# Designing a nanobody against a bacterial DUF4258 protein

The target is a bacterial protein containing DUF4258, a domain of unknown function, and the sequence used here may be just one domain of it.

Target sequence: MPILSLKSARSKIREILQGGHSTVFPTVHCKERMIERNVQMDDLLHLLFWGTVEHGQELDDKAQNIFRVTGGDIEGEPLIVVVQIVIEDNRLNCISVF

Starting nanobody (VHH): QVQLQESGGGSVQAGGSLKLSCAASGRTFGNMAMGWFRQAPGQDREFVATIIGETLALYADSVKGRFTISRDNAKNTGYLQMNSLKPEDTAVYYCAASRGFFEGDSKGRIYWGQGTQVTVSS

This is the structural model for those sequences.
């Protein structure tokens, strides 16, 4: 599995999002967090496209292409998503929101 | 390098309509996504609308049902149709675009236009 730099991750996320809603997969945990934080799918898609990509904070994140995307929801309120880029499947696994 | 130029702004009475255009030059829109943002004096820039791929359009709650984003890749131009305009829509409107993986992969850069003024009188 190729390991992506921050620049490549930013570009790859935008490329994958060109496929629309069907390319973004929140985990069960992420869905629970979205409910707790009142985050809608559209807020998540907005953040993934326009937000800033940073390295993930866990030890194995780099090897798994797990990144943090920081920015705002559609209304401009702060939001962070932890996302795994799955290049082989052309999809984004959203692990959690903060 | 991509250059974006907005047009179609102007003054209109409340309830009226305007259609903004964003023409790209230097490279095709092709694999780029695009969006519209706006900024009123003394306020932060806020998101208005974005079009991702061919089928996904996202809108700020304040404009849903009144504004429609679209694009014409053959003309290398994006559009924002603004209906039922309100004085609170008064702002400078900015077009934004970003490249796909291979054409902009070194930077992930967002390109911005210079802005077009929209003024809605009550």
């Amino acid at each position: 599995m190729p390991i992506l730099s921050l620049k490549s991750a930013r570009s790859k996320i935008r490329e994958i999002l060109q496929g629309g809603h069907s390319t973004v997969f929140p985990t069960v945990h992420c869905k629970e967090r979205m409910i707790e934080r009142n985050v809608q799918m559209d807020d998540l898609l907005h953040l993934l496209f326009w937000g800033t990509v940073e390295h993930g904070q866990e030890l194995d994140d780099k090897a798994q292409n797990i990144f943090r995307v920081t920015g705002g929801d559609i209304e401009g309120e702060p939001l962070i998503v932890v996302v795994q880029i799955v290049i082989e499947d052309n999809r984004l696994n959203c692990i959690s929101v903060f | 390098q991509v250059q974006l130029q907005e047009s179609g702004g102007g003054s209109v009475q409340a309830g009226g309509s305007l259609k903004l255009s964003c023409a790209a030059s230097g490279r095709t829109f092709g694999n780029m996504a695009m969006g519209w943002f706006r900024q009123a004096p003394g306020q932060d820039r806020e998101f208005v609308a974005t079009i991702i791929g061919e089928t996904l359009a996202l809108y700020a709650d304040s404009v849903k049902g009144r504004f429609t984003i679209s694009r014409d890749n053959a003309k290398n131009t994006g559009y924002l149709q603004m209906n039922s305009l309100k004085p609170e829509d008064t702002a400078v409107y900015y077009c934004a675009a970003s490249r796909g993986f291979f054409e902009g992969d070194s930077k992930g850069r967002i390109y911005w236009g210079q802005g077009t003024q929209v003024t809605v009188s009550s």

The site is mostly helical. One stretch of the target presents K7, R10, S11, R14, E15, L17, Q18 and H21, and another presents D42, L45, H46, F49 and W50. Loops contribute G20, I74 and E75.

All the structures and outcomes below come from modelling, and none has been checked at the bench. Numbering runs sequentially along each chain, without an antibody numbering scheme. Mutations are always in the nanobody, and each design is built on and compared with the reference, meaning the best design so far.

## CDR2 and the flank of CDR3

With I52M+E54Y+G108Q, predicted binding is greatly reduced. In the reference, CDR2's I52 rests against the target's L17, Q18 and F49, while E54 only grazes Q18. In CDR3, the backbone of G108 hydrogen-bonds to the target's R14. The mutant has no reliable modelled pose, so its contacts cannot be read. A side chain at 108 might disturb a backbone shape that suits glycine, but any of the mutations could be responsible.

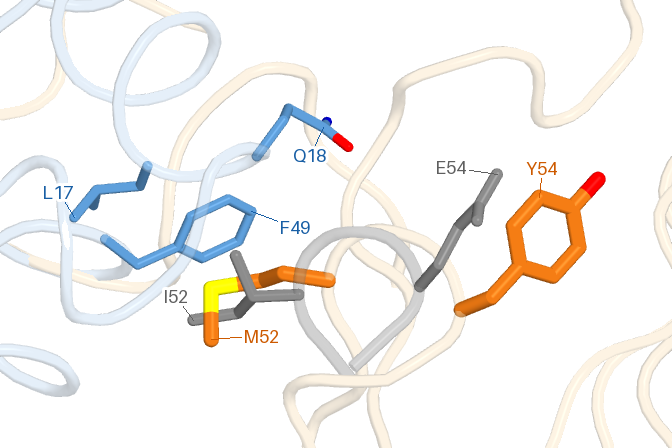
Overlay of I52M and E54Y near the target's L17, Q18 and F49, with old side chains gray, new ones orange and target residues blue. In every panel, a dashed line is a polar contact in that particular model; the text counts only contacts that most of the models share.

G35L+I52M+F101Q is strongly disfavored by the calculation. The nanobody's G35 sits just at the edge of the target's W50, and F101 lies against the target's S11, K12 and E15. Again the model cannot place the mutant with confidence. Leucine may need more room than position 35 offers, though I52M and the loss of the aromatic ring are also candidates.

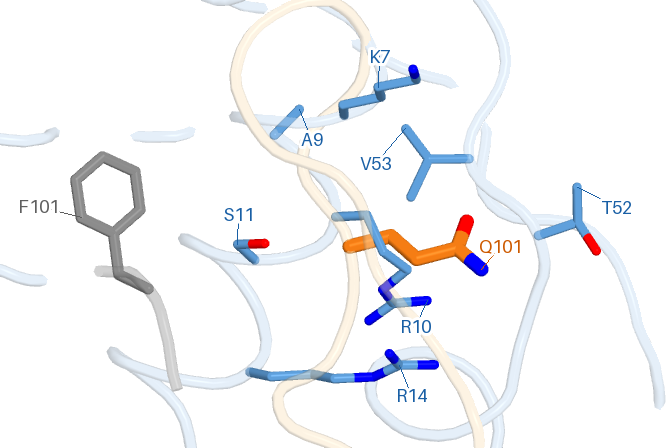
Overlay of F101Q with the target's K7, R10, S11, R14 and nearby residues.

For T50I+G108R, predicted affinity falls sharply. The nanobody's T50 lies against the target's W50 (the shared number is a coincidence), and isoleucine swaps its hydroxyl for extra hydrocarbon. G108R puts a positive side chain where the backbone meets the target's positive R14. Crowding and repulsion are both plausible, but there is no dependable pose to check them against.

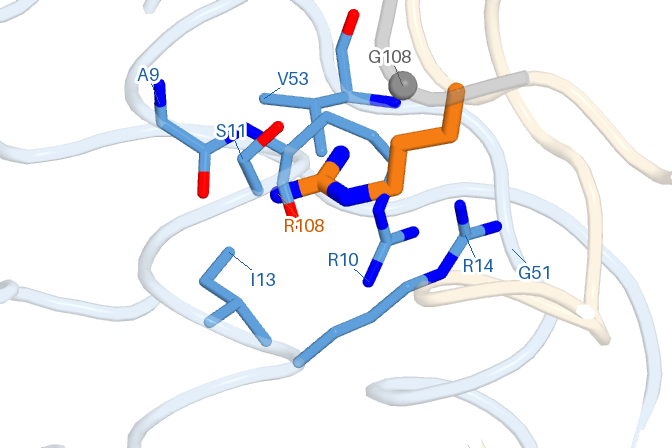
Overlay of G108R with the target's R10, S11, R14 and neighboring residues.

## The CDR2 edge and the CDR3 loop

L58F+G108S gives a large predicted loss. The reference's L58 nestles against the target's D42, L45 and H46, where a rigid ring may fit less well. The mutant's placement is uncertain. Even small serine now joins the poorly rated replacements for G108, which suggests that glycine matters here, although it is never mutated alone.

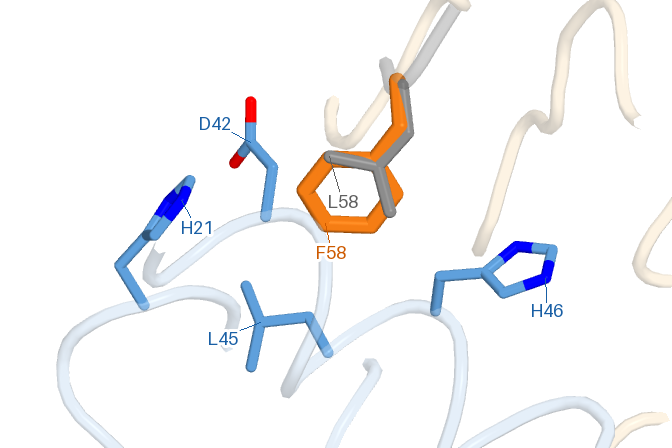
L58F beside the target's H21, D42, L45 and H46.

L58N+Y59V+D105Y is predicted to bind far more weakly. The nanobody's Y59 only brushes the target's I74, and D105 is similarly marginal at K7 and S11. No trustworthy complex emerges. L58 has the most substantial contacts of the mutated residues, so a reasonable guess is that polar asparagine cannot replace its nonpolar fit against the target's L45.

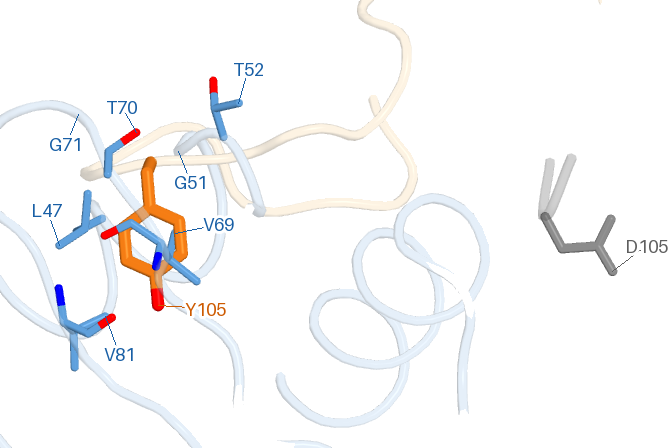
Overlay of D105Y with target residues including L47, G51, T52 and V69.

The combination L56Q+F101H+K107W sharply reduces predicted binding. In the reference, L56 covers the target's G20, H21 and L45, F101 meets the helix around S11, and K107 has only a glancing contact with K7. The mutations make nonpolar contact residues more polar and add a bulky ring to CDR3. With no settled pose, those effects cannot be separated.

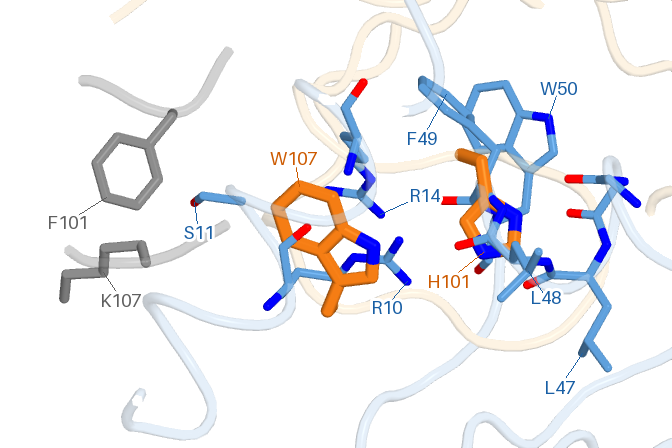
Overlay of F101H and K107W with target residues including R10, S11, R14, F49 and W50.

A33M+E54Q+L58N also brings a steep fall in predicted affinity. CDR1's A33 sits directly against the target's F49, so methionine may be too long for the space. E54 has little contact to lose, while L58N again removes the leucine beside the target's L45. The model finds no convincing arrangement, leaving these explanations tentative.

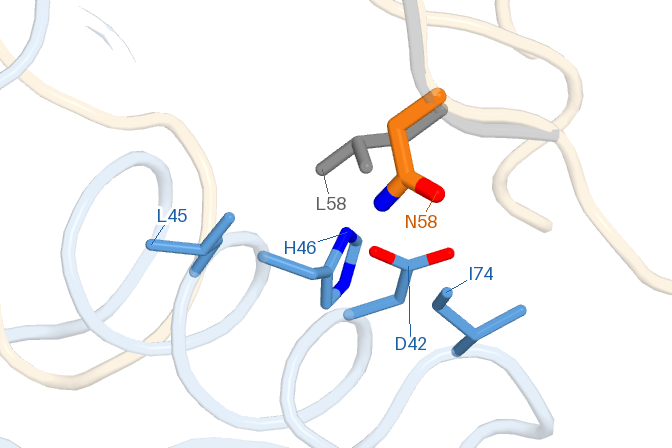
Overlay of L58N with the target's D42, L45, H46 and I74.

## CDR1 and the middle of CDR3

With A33G+G100P, predicted binding is greatly improved. Both mutations are carried into the new reference. Position 33 goes from resting on the target's F49 to hardly reaching it, and position 100 trades a slight touch on S11 for one on Q18. Elsewhere, the nanobody's K107 settles against the target's K7 and S11. F101 leaves K12 and E15, and framework D61 no longer presses against E75.

These contacts do not readily explain so large a gain. Proline restricts the backbone and may hold CDR3 in a useful shape, while glycine may let the nanobody seat more comfortably over the target's F49. Neither mutation is tested alone, so the credit belongs to the pair.

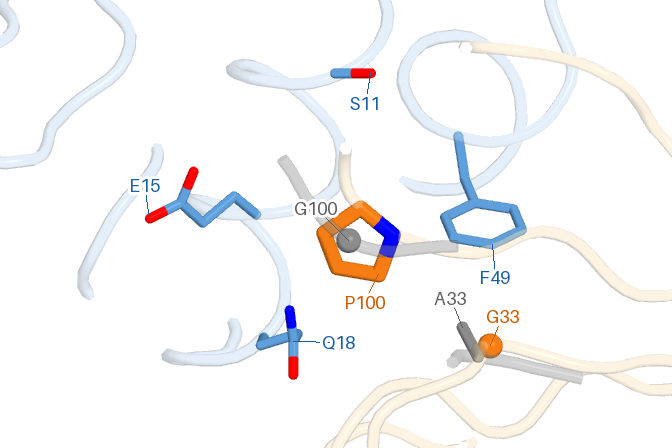
G100P and A33G with the target's S11, E15, Q18 and F49.

S98V+G104D+K107I gives a clear predicted gain. This design becomes the reference, with all of its mutations kept. S98 hydrogen-bonds to and lies against the target's R14, whereas V98 gives up the bond, stays against R14 and also reaches F49. G104 has no lasting contact, but D104 makes a backbone hydrogen bond to the target's K7. I107 stays against K7, losing the lysine's contact with S11 and hydrogen bond to S8. The nanobody's M32 also comes to rest on R14.

A likely reading is that the hydrocarbon portions of the target's arginine and lysine make good nonpolar surfaces. CDR3 also becomes more negative beside a positive helix, which may help, although D104 shows no salt bridge.

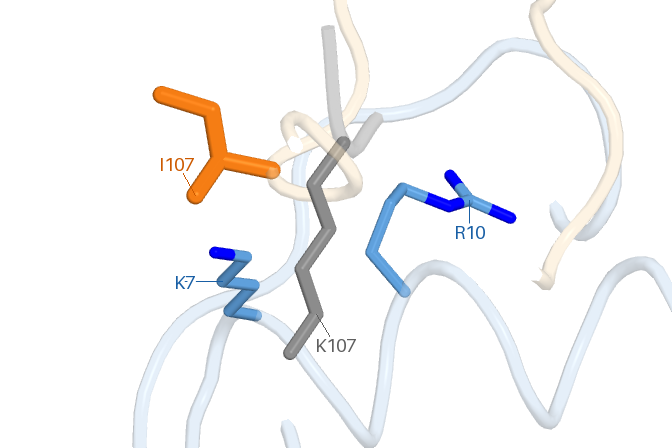
Overlay of K107I with the target's K7 and R10.

For G35K+F101W, the result is a large predicted loss. The reference's G35 borders the target's W50, and F101 now lies on S11 and makes a backbone hydrogen bond to it. The mutant cannot be positioned reliably. As with leucine earlier, lysine at 35 may simply have nowhere to go, though the larger ring at 101 could contribute.

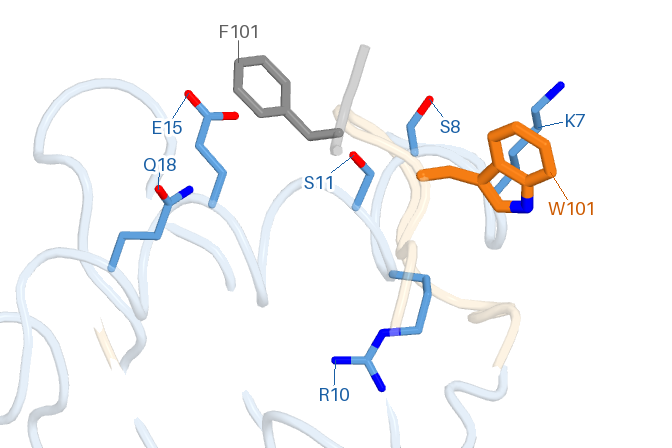
Overlay of F101W with the target's K7, S8, R10, S11, E15 and Q18.

N31S+S106N leaves predicted binding essentially unchanged. The reference is kept. N31 hydrogen-bonds to the target's Q18, including through the backbone, while S31 has no persistent contact. Position 106 loses its faint touch on the target's K7. These polar contacts appear dispensable, perhaps because water can satisfy the same groups.

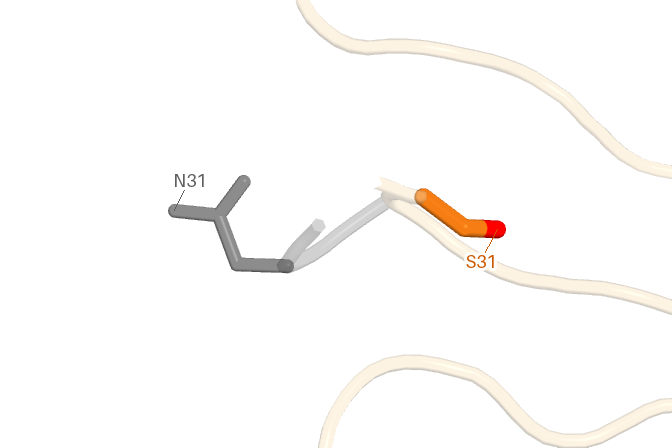
Overlay of N31S, with no target residue close enough to be drawn.

## The aromatic patch and its rim

M34I+T50F is predicted to bind much more weakly. The nanobody's M34 scarcely meets the target's W50, but T50 in this reference both lies against it and hydrogen-bonds to it. The mutant has no credible pose. Phenylalanine removes the hydroxyl and adds considerable bulk, which probably suits this spot poorly, although M34I could also alter the nanobody's own core.

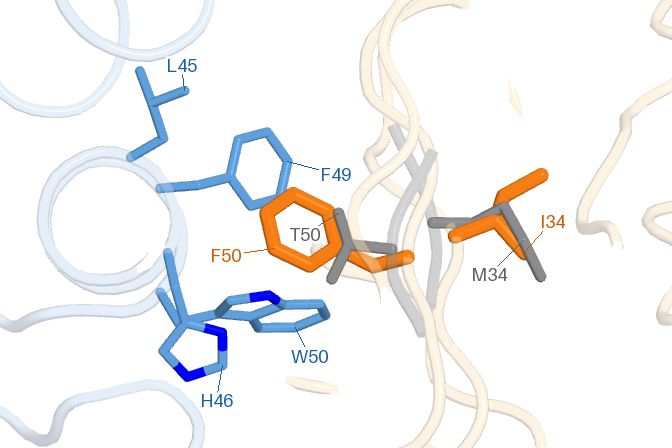
T50F and M34I near the target's L45, H46, F49 and W50.

With N31Q+F101R, predicted affinity stays about level. The reference does not change. Q31 keeps the backbone hydrogen bond to the target's Q18 but loses the other bonding to it. R101 gives up phenylalanine's contacts with S11 and puts a positive charge near the target's K12. Even that is tolerated, so the ring is not essential in this background, and position 101 may not be the cause of the earlier losses that involve it.

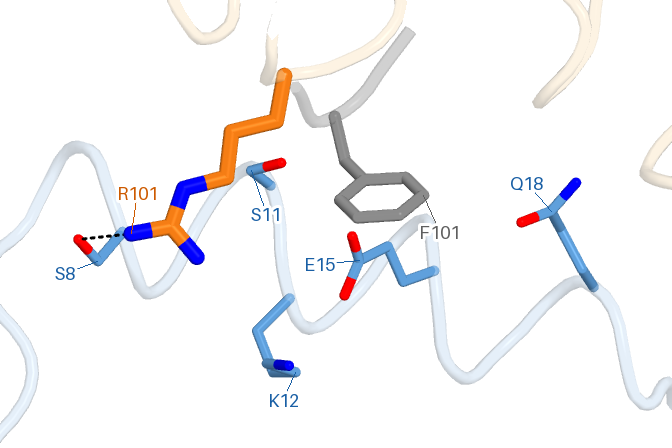
F101R with the target's S8, S11, K12, E15 and Q18.

I52F+I107E makes little difference to predicted binding. Neither mutation is kept. I52 contacts the target's L17, Q18 and F49, while F52 keeps L17 and F49 and exchanges Q18 for L45. This nonpolar patch seems able to take a larger ring. E107 lies against the target's K7 as isoleucine does, and the opposite charges produce no salt bridge.

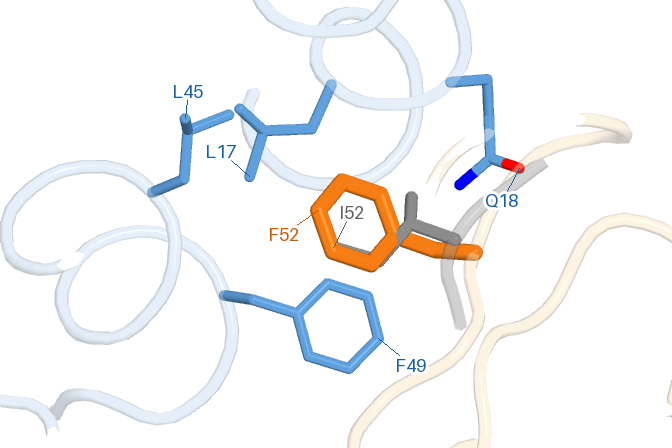
I52F against the target's L17, Q18, L45 and F49.

T50M+T55H is heavily disfavored by the calculation. The nanobody's M50 touches both F49 and W50 of the target but loses threonine's hydrogen bond to W50. Position 55 has no stable contact before or after, which points toward T50M without proving it. Isoleucine, phenylalanine and methionine all appear in designs with large predicted losses, consistent with a need for a small, hydroxyl-bearing side chain.

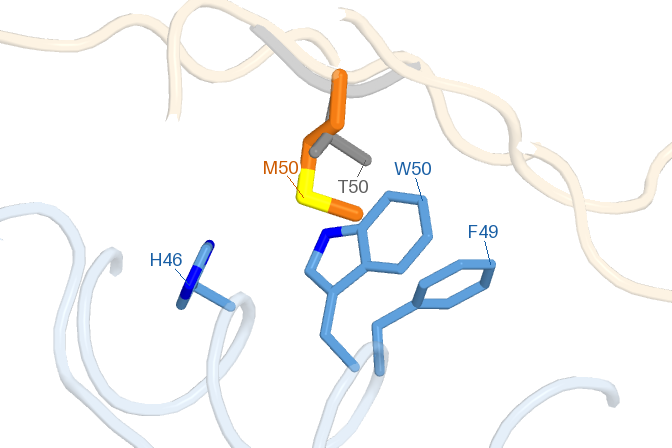
T50M beside the target's H46, F49 and W50.

Under G33F+I52V+I110Y, predicted affinity drops steeply. F33 loses even glycine's slight contact with the target's F49, and V52 keeps L17 and F49 but not Q18. Y110 stays on the target's W50, as I110 does, and adds hydrogen bonds to R14 and the W50 backbone. The nanobody's K64 also gains a salt bridge to the target's D42. However, M32 comes away from R14 and V98 from F49. Bulk at 33 or 110 may shift the nanobody enough to outweigh the new polar bonds.

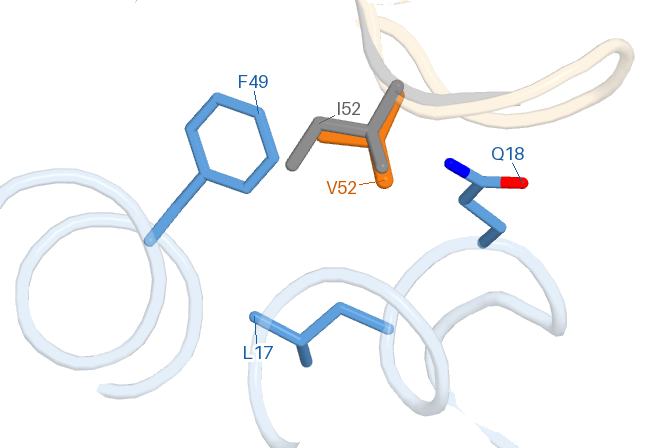
I52V with the target's L17, Q18 and F49.

I52F+E103T+I110E produces a large predicted loss. This time F52 touches only the target's L45 and F49, and position 103 remains out of steady contact. E110 stays against W50 and forms a salt bridge with R14. Meanwhile M32 loses the target's R14, L56 loses L45, and F101 no longer rests on S11. Since I52F is tolerated alongside I107E, suspicion falls mainly on I110E. A charge beside the tryptophan may cost more than the salt bridge returns, though E103T is not ruled out.

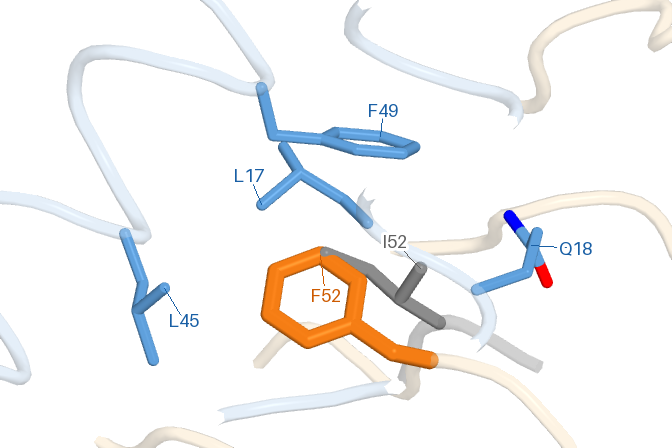
I52F shown with the target's L17, Q18, L45 and F49.

## What this target wants from a binder

The best design carries A33G+S98V+G100P+G104D+K107I. It is predicted to bind far more tightly than the starting nanobody, and its interface is modelled with confidence.

Final sequence: QVQLQESGGGSVQAGGSLKLSCAASGRTFGNMGMGWFRQAPGQDREFVATIIGETLALYADSVKGRFTISRDNAKNTGYLQMNSLKPEDTAVYYCAAVRPFFEDDSIGRIYWGQGTQVTVSS

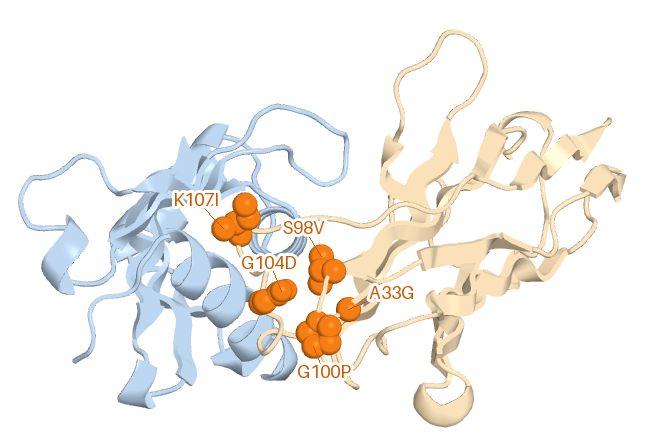
The whole final complex, with the target pale blue, the nanobody pale orange and side chains that differ from the start as orange spheres.

The predictions favor a close, mostly nonpolar fit over the target's F49 and W50. The nanobody's F37, A96 and I110 surround W50, and T50 adds a hydrogen bond. A hydrophobic residue at 52, isoleucine or apparently phenylalanine, covers the target's L17 and F49. Leucines at 56 and 58 meet L45, and framework F47 covers H46 and I74.

Along the target's K7 to R14 stretch, the calculation favors M32 and V98 against R14, with I107 and D104 at K7. It also favors proline at 100 together with glycine at 33. Nanobody positions 31, 101, 106 and 107 tolerate at least some substitutions.

The predictions argue against enlarging nanobody positions 33, 35, 50 or 108, replacing the leucines at 56 and 58, or exchanging I110 for tyrosine or glutamate. All of this evidence comes from combined mutations, so individual assignments remain inferences. In these models, an extra hydrogen bond or salt bridge does not make up for loosening the surrounding fit.